Supplementary Note: Sequential changes to a nanobody modelled against a bacterial ester cyclase

The target is an ester cyclase from Bacteria, and the binder is a nanobody; residues are numbered sequentially along each chain, not by an antibody scheme.

Target sequence: MSEANKAVVRRIVEEVWNGKKHDMIDKFYAADFVNVDPSSPEVKNLEQFKQWVAVMNAGFPDEQVTIVDMVAEGDKVAKQWSAKATHTGEFMGIPPTNKKADMFGITIYRIFDGKVKECVWSYDTYGFMVQLGVIPSE

Starting binder sequence: QVQLQESGGGLVQAGGSLRLSCAASGYTVSGLVTGWYRQAPGKEREFVAAILLSGATYYADSVKGRFTISRDNAKNTVYLQMNSLKPEDTAVYYCAARLVDRPFKQYWGQGTQVTVSS

A model of the two together, with the target as the first chain:
């Protein structure tokens, strides 16, 4: 069960995030999926999550995610991740800056019957904005 | 809750200038990503200019070199200086702002009409 749930999370990173197969979100995520992200509090359900993924991809089409570590217990998988991207598209009203950004965070998945029912996100939004030049570095 | 109030719109002859103002309340402009958008009749709203917390500025290609965005922290106000105005610049101009810790939430002003006569 825990190894099978880790395999689902690995497939999501490989196919959806790094493979840019956004049409595969419906294969990995439950229709009643719930998203919890303090940096994006308006993103709560599956359709809002798909839109969020599209916004991120439009701004950062070269994004690549690395699984740094992963632990599982019961229906939960905690993924420690890092990401590299370049700001080459419009992102939330900010024109492309061509700046490179590194980000890291943790996502906790709840997985039932091989599908993600819930995600909880924590990542460094402030550091991301500094790297994009939105917030002064000094 | 951030509130934005635009002023400075009006009627101007082609080649003329206007300065738009966006007074913010409920938050300091030094903590906001602030910008201007415009919407002509029958068209989609389009990006005009933005100023970041760092002070970096960005412009749409159609206005680059003619418009200047600036920020006055003492007056809690953002400006759009519009020079060499063309009839194609006729639109309702909207001030917009974002807090960096809530980047998906955008606040809008009510808009101010700019009309450029030929």

All structures and binding effects below come from computed models, not experiments, so each is a prediction.

1. Trial 1 makes one change to the starting design, L52V in CDR2. It is predicted to strengthen binding, and V52 is carried forward. L52 sits against target V134; the smaller V52 keeps that contact and adds target I94. Nearby, L53 gains a contact with V134, while R98 loses its hydrogen bond to the backbone of M92. A plausible reason is that a compact apolar side chain suits this apolar spot.

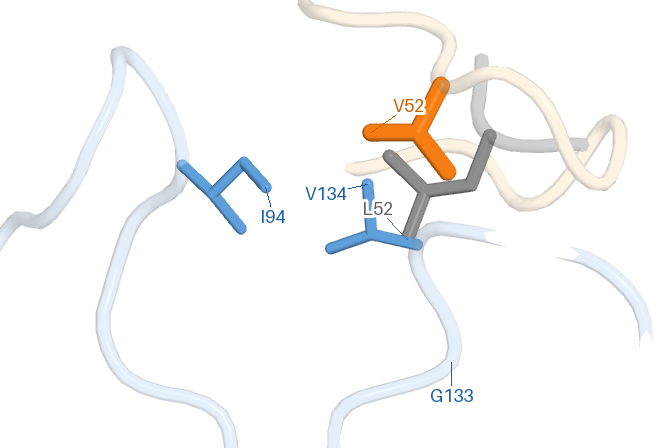
Close-up of L52V, with the old side chain in gray, the new one in orange and target residues I94, G133 and V134 in blue. Each close-up shows one of several predicted models, with close polar atoms joined by dashes; the description keeps to bonds found in a majority of the models.

2. Trial 2 combines three CDR3 changes: V100L, P103F and F104L. Together they are computed to be favorable, and all three join the running best. V100 and P103 make only marginal contacts beforehand. L100 now rests on target M92, M129 and I135, and F103 reaches W52, V55, M56, F91 and M92. L104 gives up V43 and Q48 but keeps Q51, W52 and V55, and its backbone hydrogen-bonds to E42. R102 loses its salt bridge with E42. The likely gain is greater apolar contact, though the trial cannot divide credit among the three.

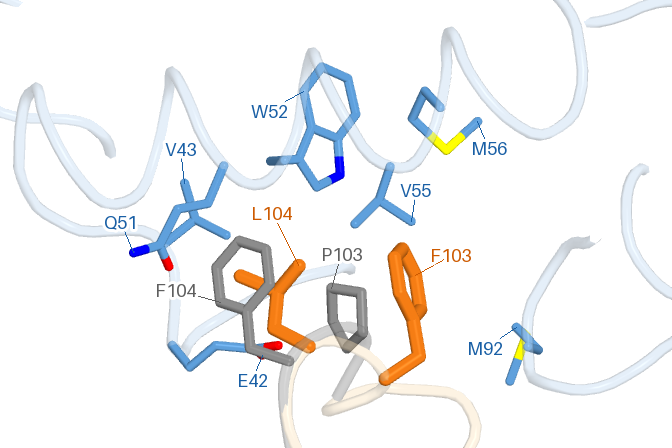
Close-up of P103F and F104L beside target residues E42, V43, Q51, W52, V55, M56 and M92.

3. Trial 3 changes S54V in CDR2 with R98D and L100Q in CDR3. The set is predicted to weaken binding greatly, and the running best stands. Before the changes, the S54 side chain hydrogen-bonds to the backbone of target G133, R98 lies on M92, and L100 covers M92, M129 and I135. The model does not place the variant reliably, so its new contacts cannot be read. Valine cannot make the serine side chain's hydrogen bond, and glutamine is a polar substitute among apolar residues; either may contribute, as may the charge reversal at 98.

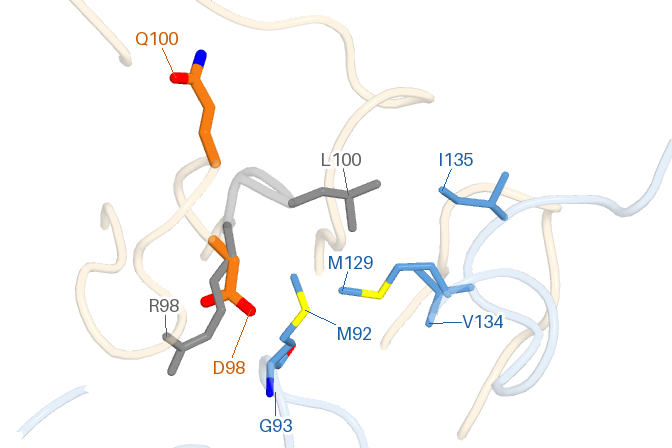
Close-up of L100Q and R98D, laid onto the earlier design's pose, with target residues M92, G93, M129, V134 and I135.

4. Trial 4 tests L100V, R102W and L104F, all in CDR3. The combination is computed to be unfavorable, and the running best is unchanged. V100 keeps target M129 and I135 but loses M92. W102 trades E42 for P41, giving up arginine's positive charge near an acidic residue. F104 loses the backbone hydrogen bond to E42 and the contact with Q51, while gaining S40 and M56. The lost polar and charged partners may matter, but the three effects cannot be separated.

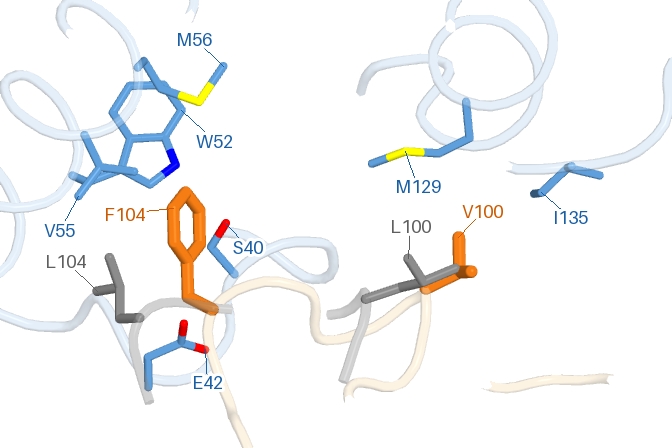
Close-up of L100V and L104F with target residues S40, E42, W52, V55, M56, M129 and I135.

5. Trial 5 makes the single CDR2 change S54T. It is predicted to weaken binding, so S54 stays. T54 retains every listed contact of S54: the side-chain hydrogen bond to the backbone of target G133, the backbone pairing with V134, and packing on I135 and P136. The only recorded loss is between L100 and M129. These contacts do not clearly explain the result, although threonine's extra methyl group may be poorly accommodated.

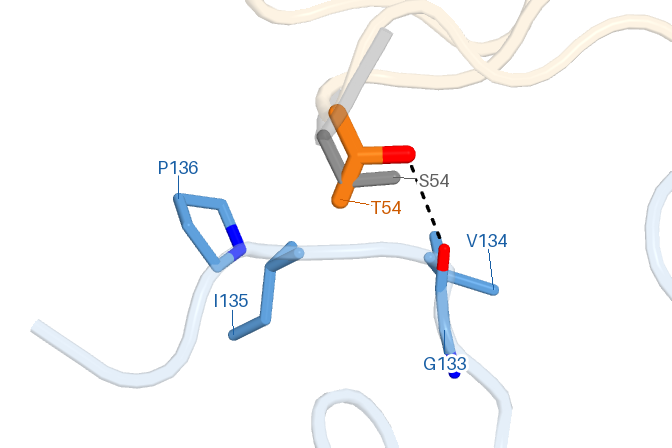
Close-up of S54T with target residues G133, V134, I135 and P136.

6. Trial 6 joins V52Y in CDR2 to F103V and L104Y in CDR3. Binding is predicted to weaken severely, and none of the three is kept. In the running best, V52 touches target I94 and V134, F103 spans W52, V55, M56, F91 and M92, and L104 covers E42, Q51, W52 and V55. The variant has no reliable modelled placement, so new contacts are unknown. F103V removes an aromatic ring and much apolar surface, one possible reason among three changes.

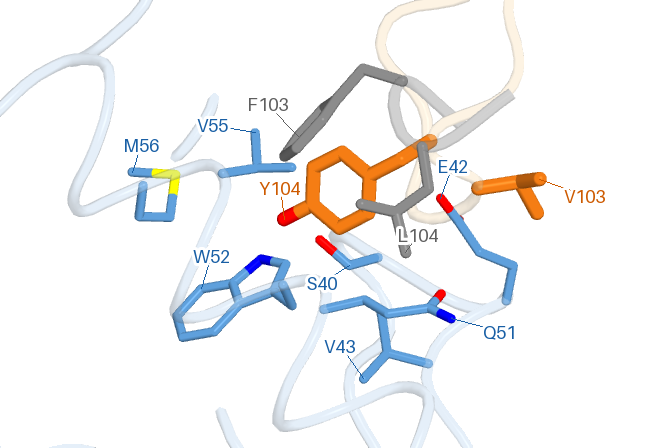
Close-up of F103V and L104Y, laid onto the earlier design's pose, with target residues S40, E42, V43, Q51, W52, V55 and M56.

7. Trial 7 brings in L53M and Y58D in CDR2 and R98Y in CDR3. The set is computed to be highly unfavorable, and the running best remains. L53 lies on target V134 and I135, Y58 on I94, P95 and T97, and R98 on M92. Again the variant's position is too uncertain to read its contacts. Y58D puts a small, charged group where an aromatic ring meets largely apolar residues, which may be costly, but the trial does not isolate it.

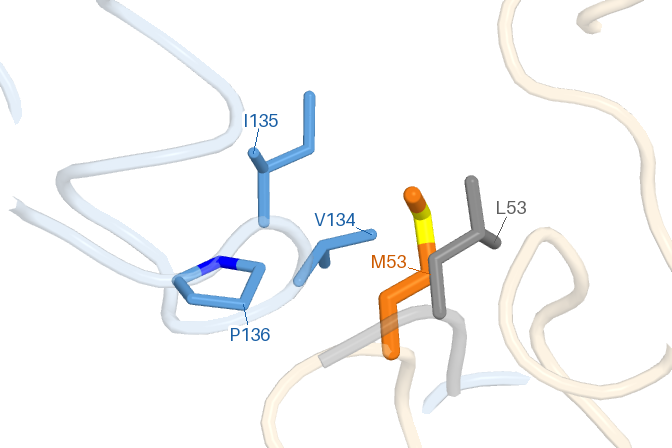
Close-up of L53M with target residues V134, I135 and P136.

8. Trial 8 pairs V33I in CDR1 with L53R in CDR2. Binding is predicted to be essentially unchanged, and the pair is not carried forward. I33 adds target M92 to the existing I94 contact. R53 keeps its backbone pairing with V134 and its contact with I135, exchanging side-chain packing on V134 for P136. Elsewhere, L100 loses M92 and M129, while F103 gains M129 and loses V55. Gains and losses may simply offset each other.

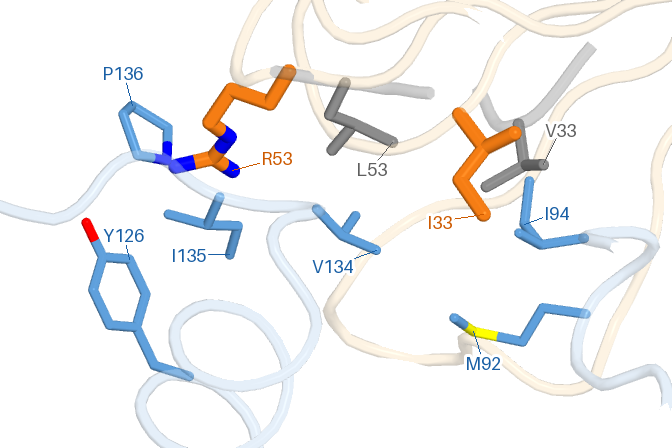
Close-up of V33I and L53R with target residues M92, I94, Y126, V134, I135 and P136.

9. Trial 9 makes only V52W, in CDR2. It is computed to be strongly unfavorable, and V52 is retained. W52 holds on to target I94 and V134 and adds H87, L132 and G133, yet Y58 loses P95. More contacts do not bring a better prediction here; tryptophan's bulk may be too great for the site.

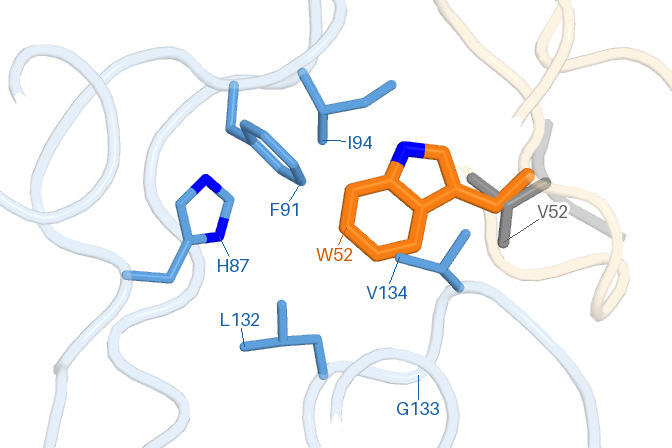
Close-up of V52W with target residues H87, F91, I94, L132, G133 and V134.

10. Trial 10 makes two CDR2 changes, A50S and L53P. The pair is predicted to strengthen binding and enters the running best. A50 scarcely meets target G93, whereas the S50 side chain hydrogen-bonds to its backbone. P53 still packs on V134 but gives up the backbone pairing with V134 and the contact with I135. In CDR3, L100 exchanges M92 and M129 for V134, and F103 gains a backbone hydrogen bond to E42. The new polar contact at 50 is a reasonable explanation, but the two changes are not separated.

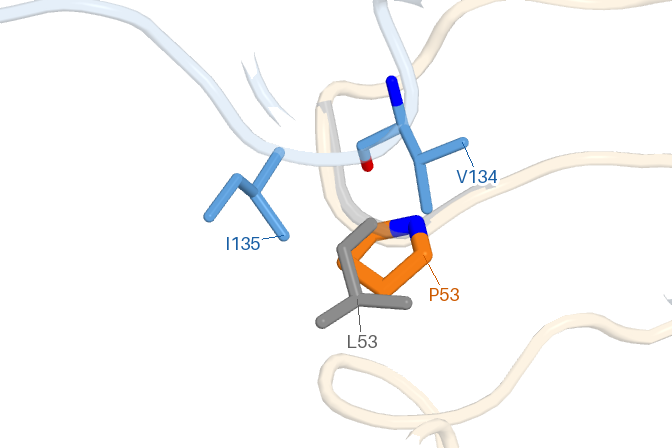
Close-up of L53P with target residues V134 and I135.

11. Trial 11 combines P53Y in CDR2 with D101M and L104I in CDR3. It is predicted to weaken binding greatly, and the running best stands. Y53 leaves target V134 for I135 and P136, and M101 leaves P41 for S39 and T125. I104 preserves the backbone hydrogen bond to E42 but loses V43. Binder Y37 gains a hydrogen bond to E90, without rescuing the prediction. Exchanging charged D101 for an apolar residue may hurt, though any of the three could be responsible.

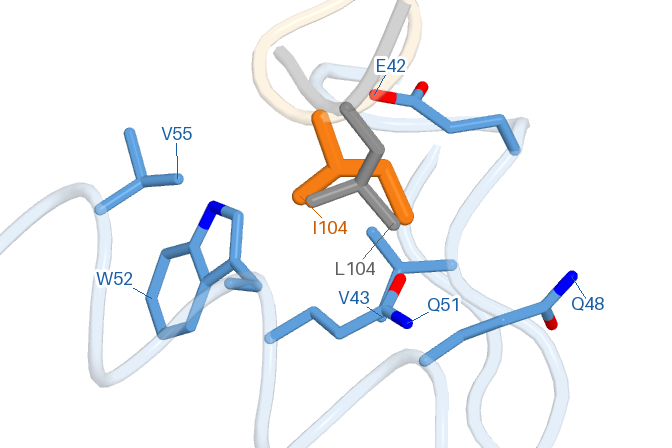
Close-up of L104I with target residues E42, V43, Q48, Q51, W52 and V55.

12. Trial 12 changes R98G and R102S in CDR3. The pair is computed to be markedly unfavorable, and both arginines stay. G98 has no steady contact with the target, where R98 packs on M92; S102 only grazes E42, which R102 covers. Losing two long side chains, one of them a positive charge beside acidic E42, plausibly costs binding.

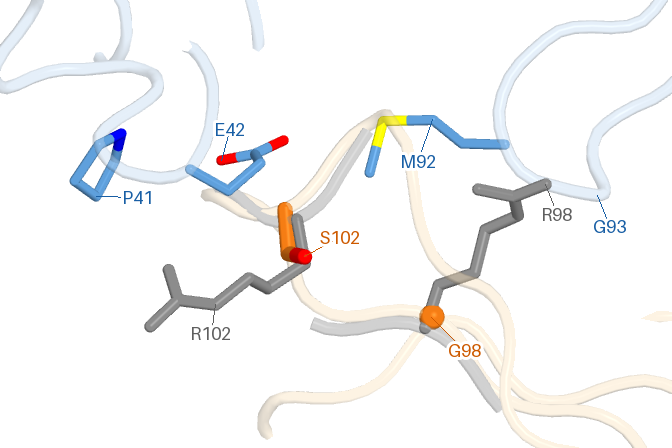
Close-up of R98G and R102S with target residues P41, E42, M92 and G93.

13. Trial 13 tries S54F in CDR2 with L99Y and D101E in CDR3. Together they are predicted to weaken binding strongly, and the running best is kept. F54 still meets target I135 and P136 but loses the hydrogen bonds to G133 and V134. Y99, like L99, makes only slight contact with M92, and E101 loses firm packing on P41. Phenylalanine has no hydroxyl to replace serine's, a likely contributor within a mixed set.

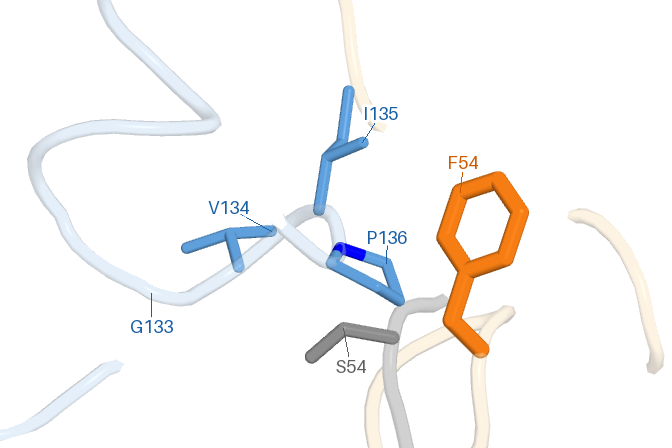
Close-up of S54F with target residues G133, V134, I135 and P136.

14. Trial 14 sets S54Y in CDR2 alongside R98S and L100F in CDR3. The set is computed to be strongly unfavorable, and it is dropped. Y54 keeps target I135 and P136 but makes neither hydrogen bond of S54, despite having a hydroxyl. S98 only skims M92, and F100 keeps V134 while trading I135 for M129. Tyrosine's size may prevent it from standing in for serine, but the other changes could also contribute.

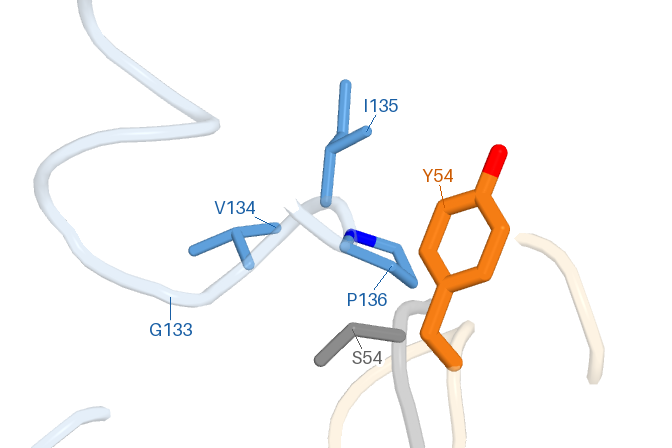
Close-up of S54Y with target residues G133, V134, I135 and P136.

15. Trial 15 alters S50G in CDR2 and F103M and L104F in CDR3. Binding is predicted to weaken greatly, so the running best is unchanged. G50 loses the side-chain hydrogen bond to the backbone of target G93. M103 keeps only M92 from a contact set that included S40, W52, F91 and M129, and F104 loses E42, Q48 and Q51. Both CDR3 backbone hydrogen bonds to E42 disappear. Loss of polar contacts and of the aromatic ring at 103 fits the outcome, without showing which matters most.

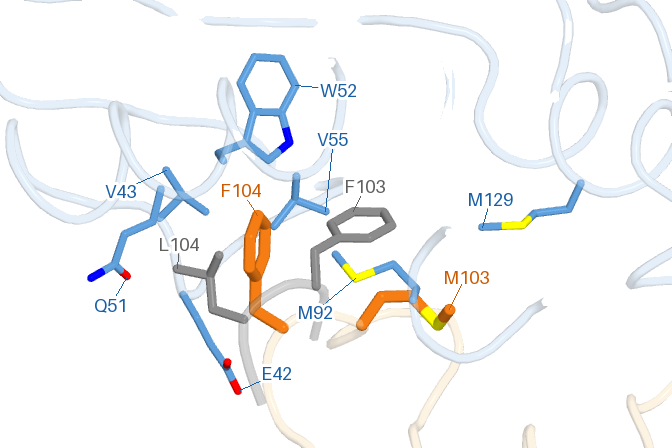
Close-up of F103M and L104F with target residues E42, V43, Q51, W52, V55, M92 and M129.

The overall best is the design from trial 10, carrying L52V, V100L, P103F, F104L, A50S and L53P; it is predicted to bind far better than the starting design.

Final binder sequence: QVQLQESGGGLVQAGGSLRLSCAASGYTVSGLVTGWYRQAPGKEREFVASIVPSGATYYADSVKGRFTISRDNAKNTVYLQMNSLKPEDTAVYYCAARLLDRFLKQYWGQGTQVTVSS

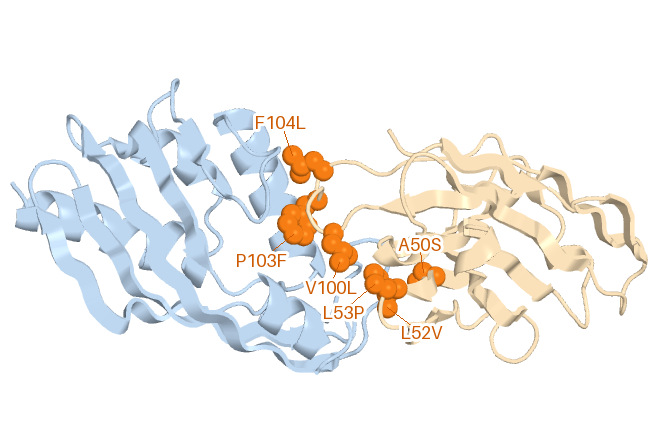
The whole final complex, with the target pale blue, the binder pale orange and the side chains that differ from the start shown as orange spheres.

What this target wants from a binder

The predictions favor a compact apolar residue at 52, against target I94 and V134: valine beats leucine and tryptophan when each is tested alone. They favor serine at 54, where even threonine is unfavorable and larger or apolar replacements fare badly in combinations. In CDR3, they favor leucine at 100, phenylalanine at 103 and leucine at 104, facing the target's apolar patch and E42, although these positions were only changed in groups. Serine at 50 and proline at 53 are favored as a pair. Keeping R98, R102, D101 and Y58 looks prudent, since every set that replaces one of them does worse, but none is tested alone. The predictions advise against bulk at 52 and 54, and against judging a change by its number of contacts.